The target was a DUF6998 domain-containing protein from Exiguobacterium.

Target sequence: MEDMIDRLKRMEDGDLVRLYGAWYEEMKTRGIVRTRNIVGEVGEYYAVETYRDNPSFPDLEISRVSMKHFDATSQDGRRYSVKTVTSTSTGVFYGLNAPGEEKEEEHLFDHLILVRLNKDYTLAGVYEMDWSTFLELKSWHSRMGAWKVSVNKNVLSRCVRVDILEGHHGVN

Starting minibinder: MEDLEDYLNSDEFSNIGQVDMFLKKNKSELEKKFGDEFKYEALYILEEFGDSFGNYTAEDLKEFKEKMLKLYKKYKSQ

Folding the sequences together gives this model.
């Protein structure tokens, strides 16, 4: 890994651009990414892997239907939105009622998965909250006109850690 | 249904979330008029700009509007 990083720093721009294409195609071939939205797809990869490795949680399957407001399902039909976080907030959520609307909220997914990444794309943590907790914790991004989740200590304390195996703390 | 081009060019348009609400409100009519492909491409543009945390600017909104107008005009001309 370190030798590869040093090689990247020494590459000429034209070669680096061509390497980007080759790297992207290899990830497509391996099924890690499906579209140009690489950050989100890397987060989905980590979510699937983390849930698969934790026997307390169901295995996930990435949704192939792009018209839905969720990204994955479990075998028992639960629906998961997956948000990749490299900073202090998620991207925005679409399809929700605006602030002050009296309409009943459409149930768009059952769980939110927060996948936190370090700057080098290594995994920092995987967290899950349910729909009712999401509705409670979402906040309005006025400039974008949509809801988001601020990923802070309070929010994370309301989540279950998926990347920590249950054998340490089964009861609290 | 309001025309999306007219909406995007109006003084009422001020943020990307308004387009999400427009698509939600007019879902059935847009599906009948343009099919599923318009929805996929529109959602893709929304997702591109939905990740602009803390750096969302007037220039981002202008770029979003230009992309969305280009997409809508493509489907109108079919």
């Amino acid at each position: 890994m370190e030798d590869m990083i040093d090689r990247l720093k020494r590459m000429e721009d034209g070669d680096l651009v061509r390497l980007y294409g080759a790297w992207y195609e290899e990830m497509k071939t391996r099924g890690i990414v499906r579209t140009r939205n690489i950050v989100g797809e890397v987060g989905e990869y980590y979510a699937v892997e983390t849930y698969r490795d934790n026997p307390s949680f169901p295995d996930l399957e990435i949704s192939r239907v792009s018209m839905k407001h969720f990204d994955a399902t479990s075998q028992d039909g639960r629906r998961y939105s997956v948000k990749t976080v490299t900073s202090t907030s998620t991207g925005v959520f679409y399809g929700l009622n605006a602030p002050g609307e009296e309409k009943e909220e459409e149930h768009l997914f059952d769980h939110l998965i927060l996948v936190r990444l370090n700057k080098d794309y290594t995994l920092a943590g995987v967290y899950e909250m349910d729909w009712s907790t999401f509705l409670e914790l979402k906040s309005w991004h006025s400039r974008m006109g949509a809801w988001k989740v601020s990923v802070n200590k309070n929010v994370l304390s309301r989540c279950v850690r998926v990347d920590i195996l249950e054998g340490h703390h089964g009861v609290n | 249904m309001e025309d999306l081009e007219d909406y995007l060019n109006s003084d009422e348009f001020s943020n990307i979330g308004q387009v999400d609400m427009f698509l939600k409100k007019n879902k059935s009519e847009l599906e009948k008029k343009f099919g599923d492909e318009f929805k996929y491409e529109a959602l893709y543009i929304l997702e591109e700009f939905g990740d602009s945390f803390g750096n969302y600017t007037a220039e981002d909104l202008k770029e979003f509007k230009e992309k969305m107008l280009k997409l809508y005009k493509k489907y109108k001309s079919q």

All structures and effects on binding described here were computed predictions, not measurements.

The first step combined the binder replacements N15H, L46Y and F53H, and predicted affinity fell sharply. In the starting design, N15 lay against target M144 and G145, L46 touched target Y94 and hydrogen-bonded to it through its backbone, and F53 had no consistent partner. The variant could not be placed reliably, leaving the cause unclear. The starting design remained the reference, the best design so far.

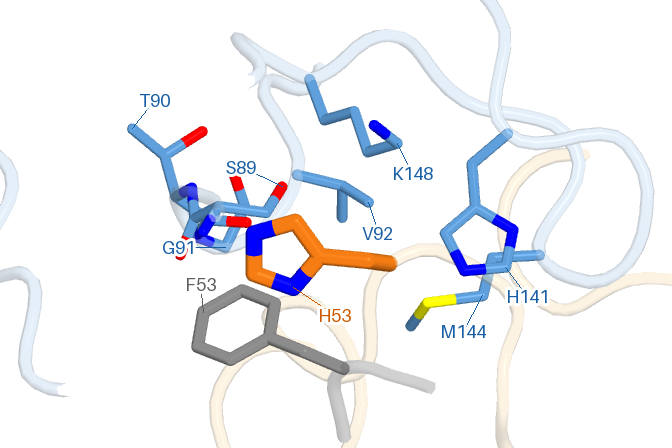
F53H near target V92, H141 and M144, with the variant overlaid on the earlier pose, the old side chain in gray, the new in orange and target residues in blue. Throughout, dashed lines are the polar contacts of just the one model drawn; the text follows the consensus of the predictions, so the two can differ.

N15A with K24R raised predicted affinity and became the reference. A15 only grazed the target's S142–G145 loop. R24 still rested on target G95, but hydrogen-bonded to the backbone of L96 instead of G95. Arginine's longer reach may suit this exposed backbone despite the positive target K103 nearby, though neither replacement was tested alone.

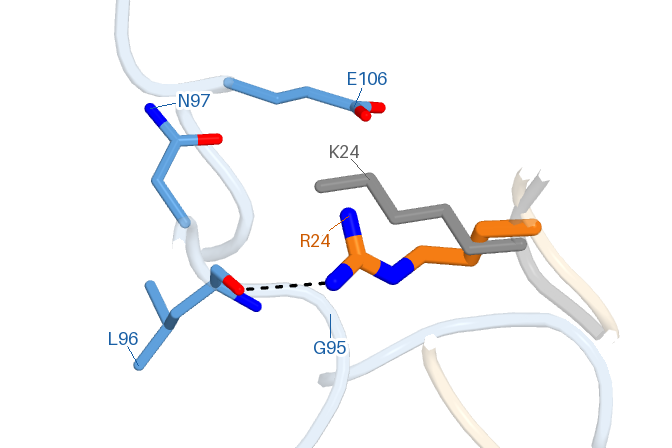
K24R beside target G95, L96 and N97.

G17K, G50A and Y56F together were predicted to be strongly deleterious. Binder G17 and G50 had made backbone-to-backbone hydrogen bonds with target M144 and V92, respectively, while Y56 leaned on target R143 and M144. No dependable binding mode remained. Such close backbone approaches may leave little room for side chains.

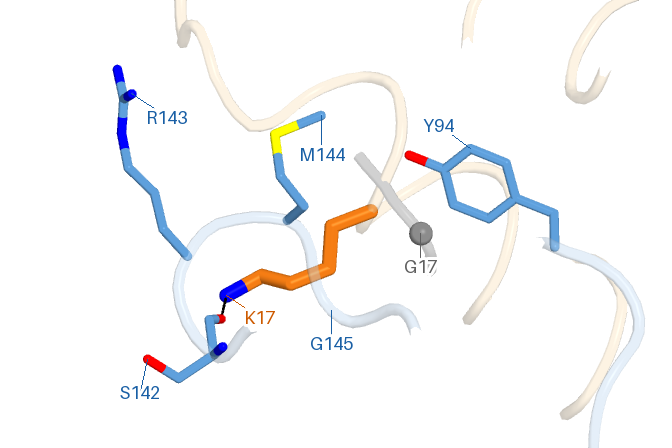
G17K near target Y94 and the S142–G145 loop.

With L46R alone, predicted affinity was much lower. Leucine had sat against target Y94, and with arginine the binder's placement became uncertain. A long, charged side chain probably fits poorly where a compact hydrophobic one met the tyrosine. The earlier variant containing the bulkier L46Y was also consistent with a tight fit.

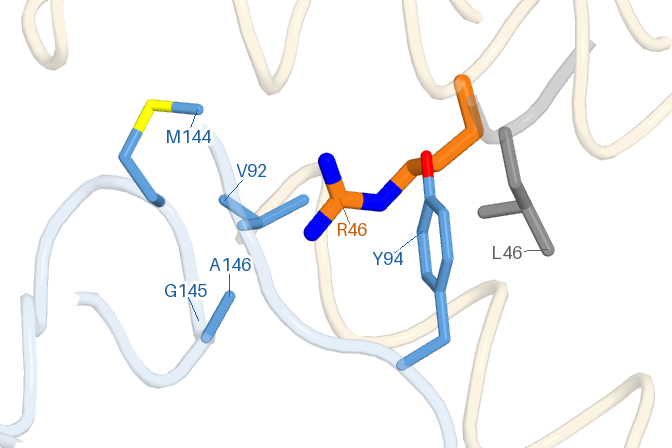
L46R near target V92, Y94 and M144.

The next step paired G17H with R24I, and predicted affinity dropped steeply. The model found no convincing complex. Histidine may have crowded the backbone bond to target M144, while isoleucine cannot donate the side-chain hydrogen bond that R24 gave target L96. Either could account for the loss.

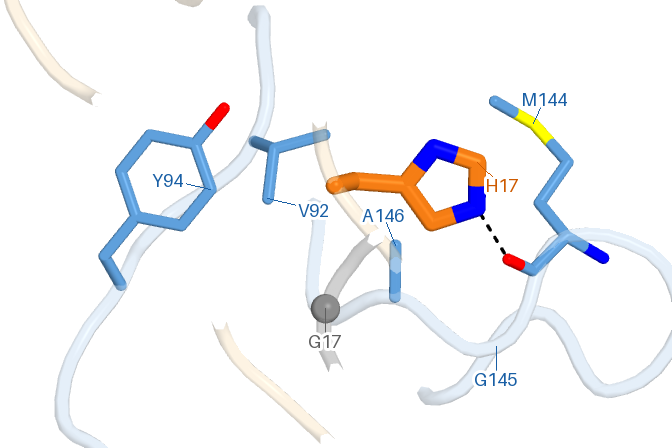
G17H near target Y94, M144 and G145.

G54Q plus Y56E also gave far lower predicted affinity. G54 had brushed target H141, whereas Q54 found no lasting partner. E56 still touched target M144, but met R143 through a backbone hydrogen bond in place of tyrosine's packing. The binder also shifted, bringing its E47 near target D71. Lost aromatic packing and repulsion between these acids may both have contributed.

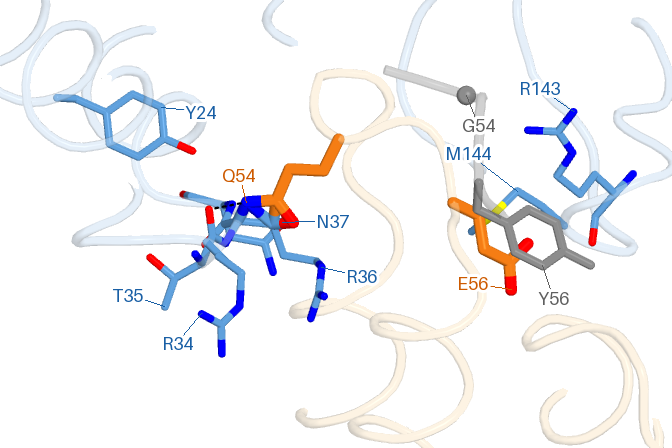
Y56E and G54Q with target R34–N37, R143 and M144.

A15N, G17E and G50A were jointly predicted to be highly deleterious. Reverting position 15 altered only a light contact, but the other replacements removed the glycines bonded to target M144 and V92. Crowding again seemed plausible, though there was no trustworthy complex to confirm it.

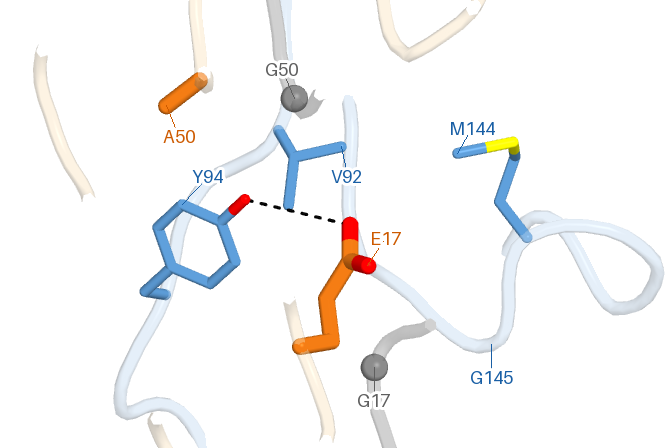
G17E and G50A with target V92, Y94, M144 and G145.

After S14R and A15W, predicted affinity fell far below the reference. Both small residues had skimmed the target loop around R143, and the variant had no well-defined placement. Tryptophan may have been too large there, and the new arginine may have been repelled by target R143.

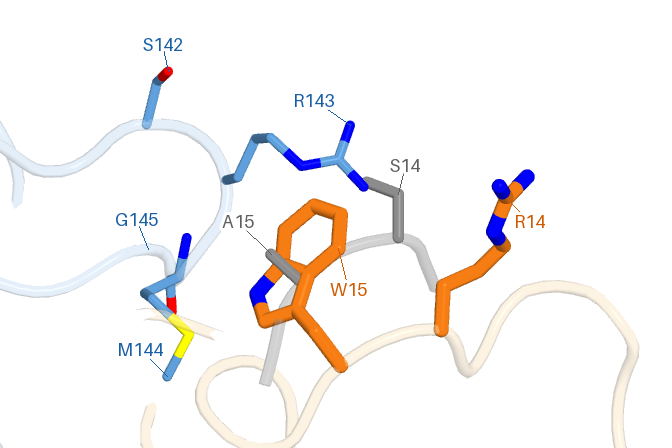
A15W and S14R beside target S142–G145.

M21R, on its own, was predicted to be strongly beneficial and was carried forward. Arginine preserved methionine's contact with target A98 and added a hydrogen bond to the backbone of target G145. Binder K39 also regained contact with target M67. Arginine's aliphatic stem probably stood in for methionine while its polar tip reached a backbone carbonyl.

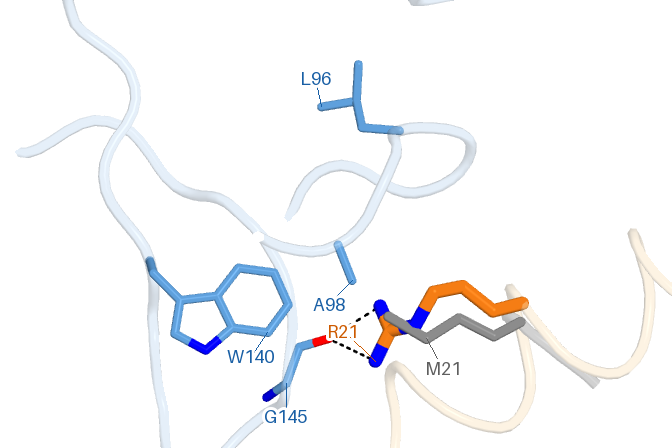
M21R with target L96, A98, W140 and G145.

Combining D20M, Y40F and F53L lowered predicted affinity greatly. In the reference, D20 touched target Y94 and hydrogen-bonded to the G95 backbone, Y40 met target S66 and M67, and F53 now lay against target V39 and T84. The variant's binding mode was unresolved. Methionine's inability to replace aspartate's hydrogen bond was one possible cause.

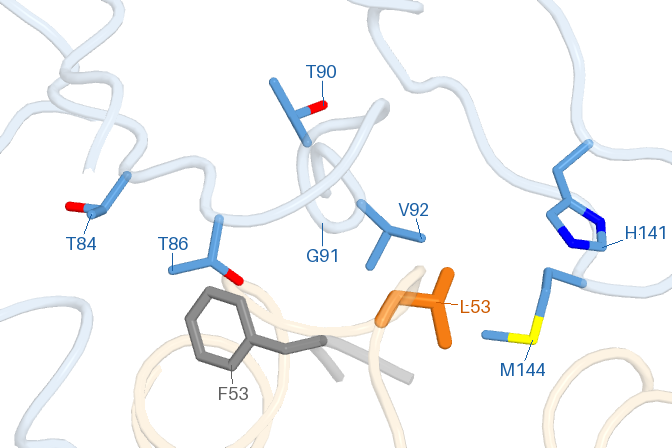
F53L near target T84, V92 and H141.

E63W was predicted to be neutral and was not kept. Neither glutamate nor tryptophan made a persistent target contact from this position in the binder's fourth helix, which probably explained the tolerance.

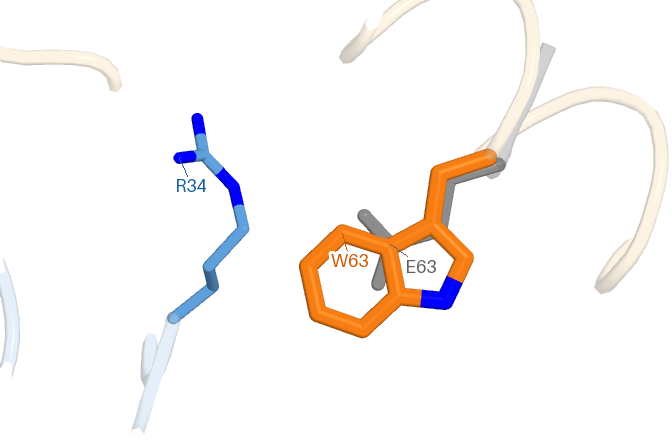
E63W with target R34.

With A15G and D20E, predicted affinity fell heavily. E20 retained aspartate's contacts with target Y94 and G95, but G15 only brushed target M144, against which alanine had by now settled. Binder Y56 also lost its packing against target R143. These modest changes did not fully explain so large a fall, though a more flexible loop or a longer acid might have disturbed the fit.

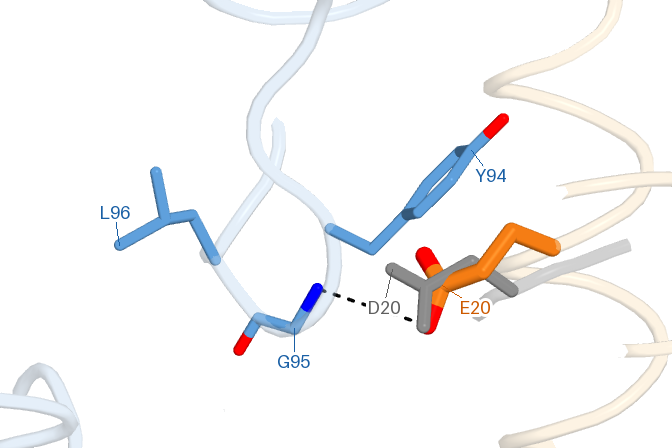
D20E beside target Y94, G95 and L96.

S52Q, F53A and G54D gave higher predicted affinity, and all three entered the reference. Q52 lightly touched target R36, and A53 traded phenylalanine's packing for a backbone hydrogen bond to target H141. Where glycine had no steady partner, D54 nestled against target S87, T88 and S89, hydrogen-bonding to them, including the backbones of T88 and S89. A carboxylate suits a loop rich in hydroxyls and backbone amides, although its contribution was not isolated.

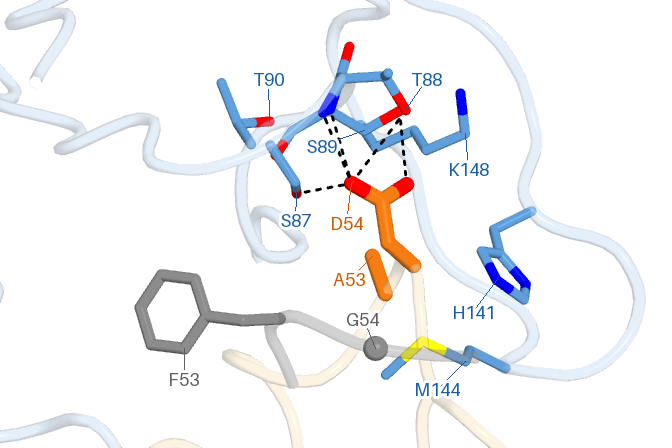
F53A and G54D near target S87–T90 and H141, with the old binder overlaid on the new pose.

D20L alone was predicted to be severely deleterious. Aspartate had contacted target Y94 and bonded to the G95 backbone, and with leucine no reliable complex formed in the model. Leucine is roughly similar in shape but nonpolar, suggesting that the hydrogen bond mattered. The earlier D20E variant kept that bond and still fared badly, so the bond alone was apparently insufficient.

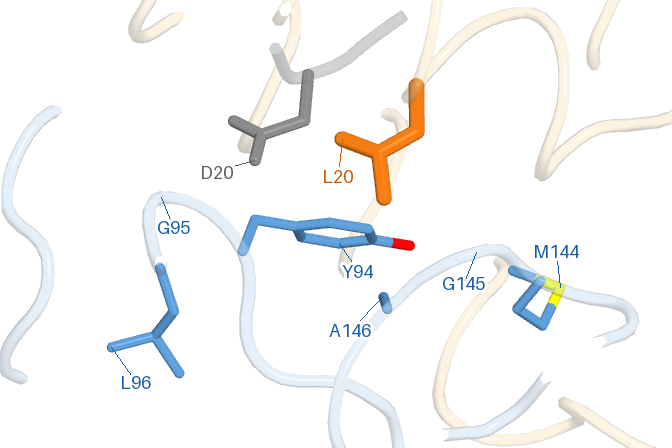
D20L near target Y94, G95 and L96.

Q52Y with E63Q left predicted affinity essentially unchanged, so the reference stayed. Y52 lost the faint contact with target R36, Q63 gave up a salt bridge that E63 had by then formed with target R34, and binder D54 no longer packed against target S87. These contacts seemed to contribute little overall, as is common for exposed salt bridges.

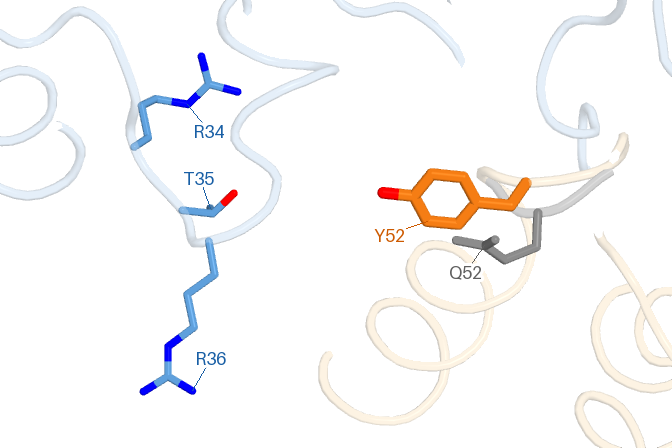
Q52Y near target R34, T35 and R36.

The best design overall carried N15A, M21R, K24R, S52Q, F53A and G54D, and its predicted affinity was far higher than the starting design's.

Final sequence: MEDLEDYLNSDEFSAIGQVDRFLRKNKSELEKKFGDEFKYEALYILEEFGDQADNYTAEDLKEFKEKMLKLYKKYKSQ

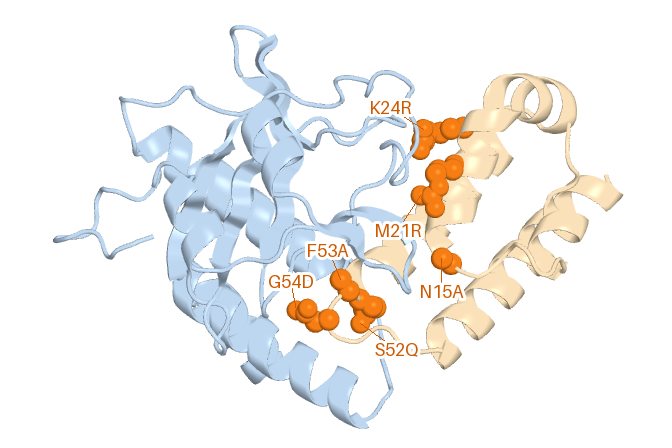
The final complex, with the target in pale blue, the binder in pale orange and side chains that differ from the start as orange spheres.

The predictions favored a binder that fitted closely against the target's loops and hydrogen-bonded to their backbone. Arginine at binder position 21, reaching target G145, had the clearest support. Single replacements also argued for keeping a short, polar aspartate at 20 and a hydrophobic leucine at 46, both beside target Y94. Support came only from combinations for alanine at 15 and 53, arginine at 24 facing target L96, aspartate at 54 facing target S87–S89, and tyrosine at 56 against target R143 and M144. Binder positions 52 and 63 appeared tolerant.

The predictions disfavored leucine at 20 and arginine at 46. Less directly, they warned against bulk at 14 and 15, glycine at 15, and adding side chains at G17 or G50, where the binder's backbone met the target's.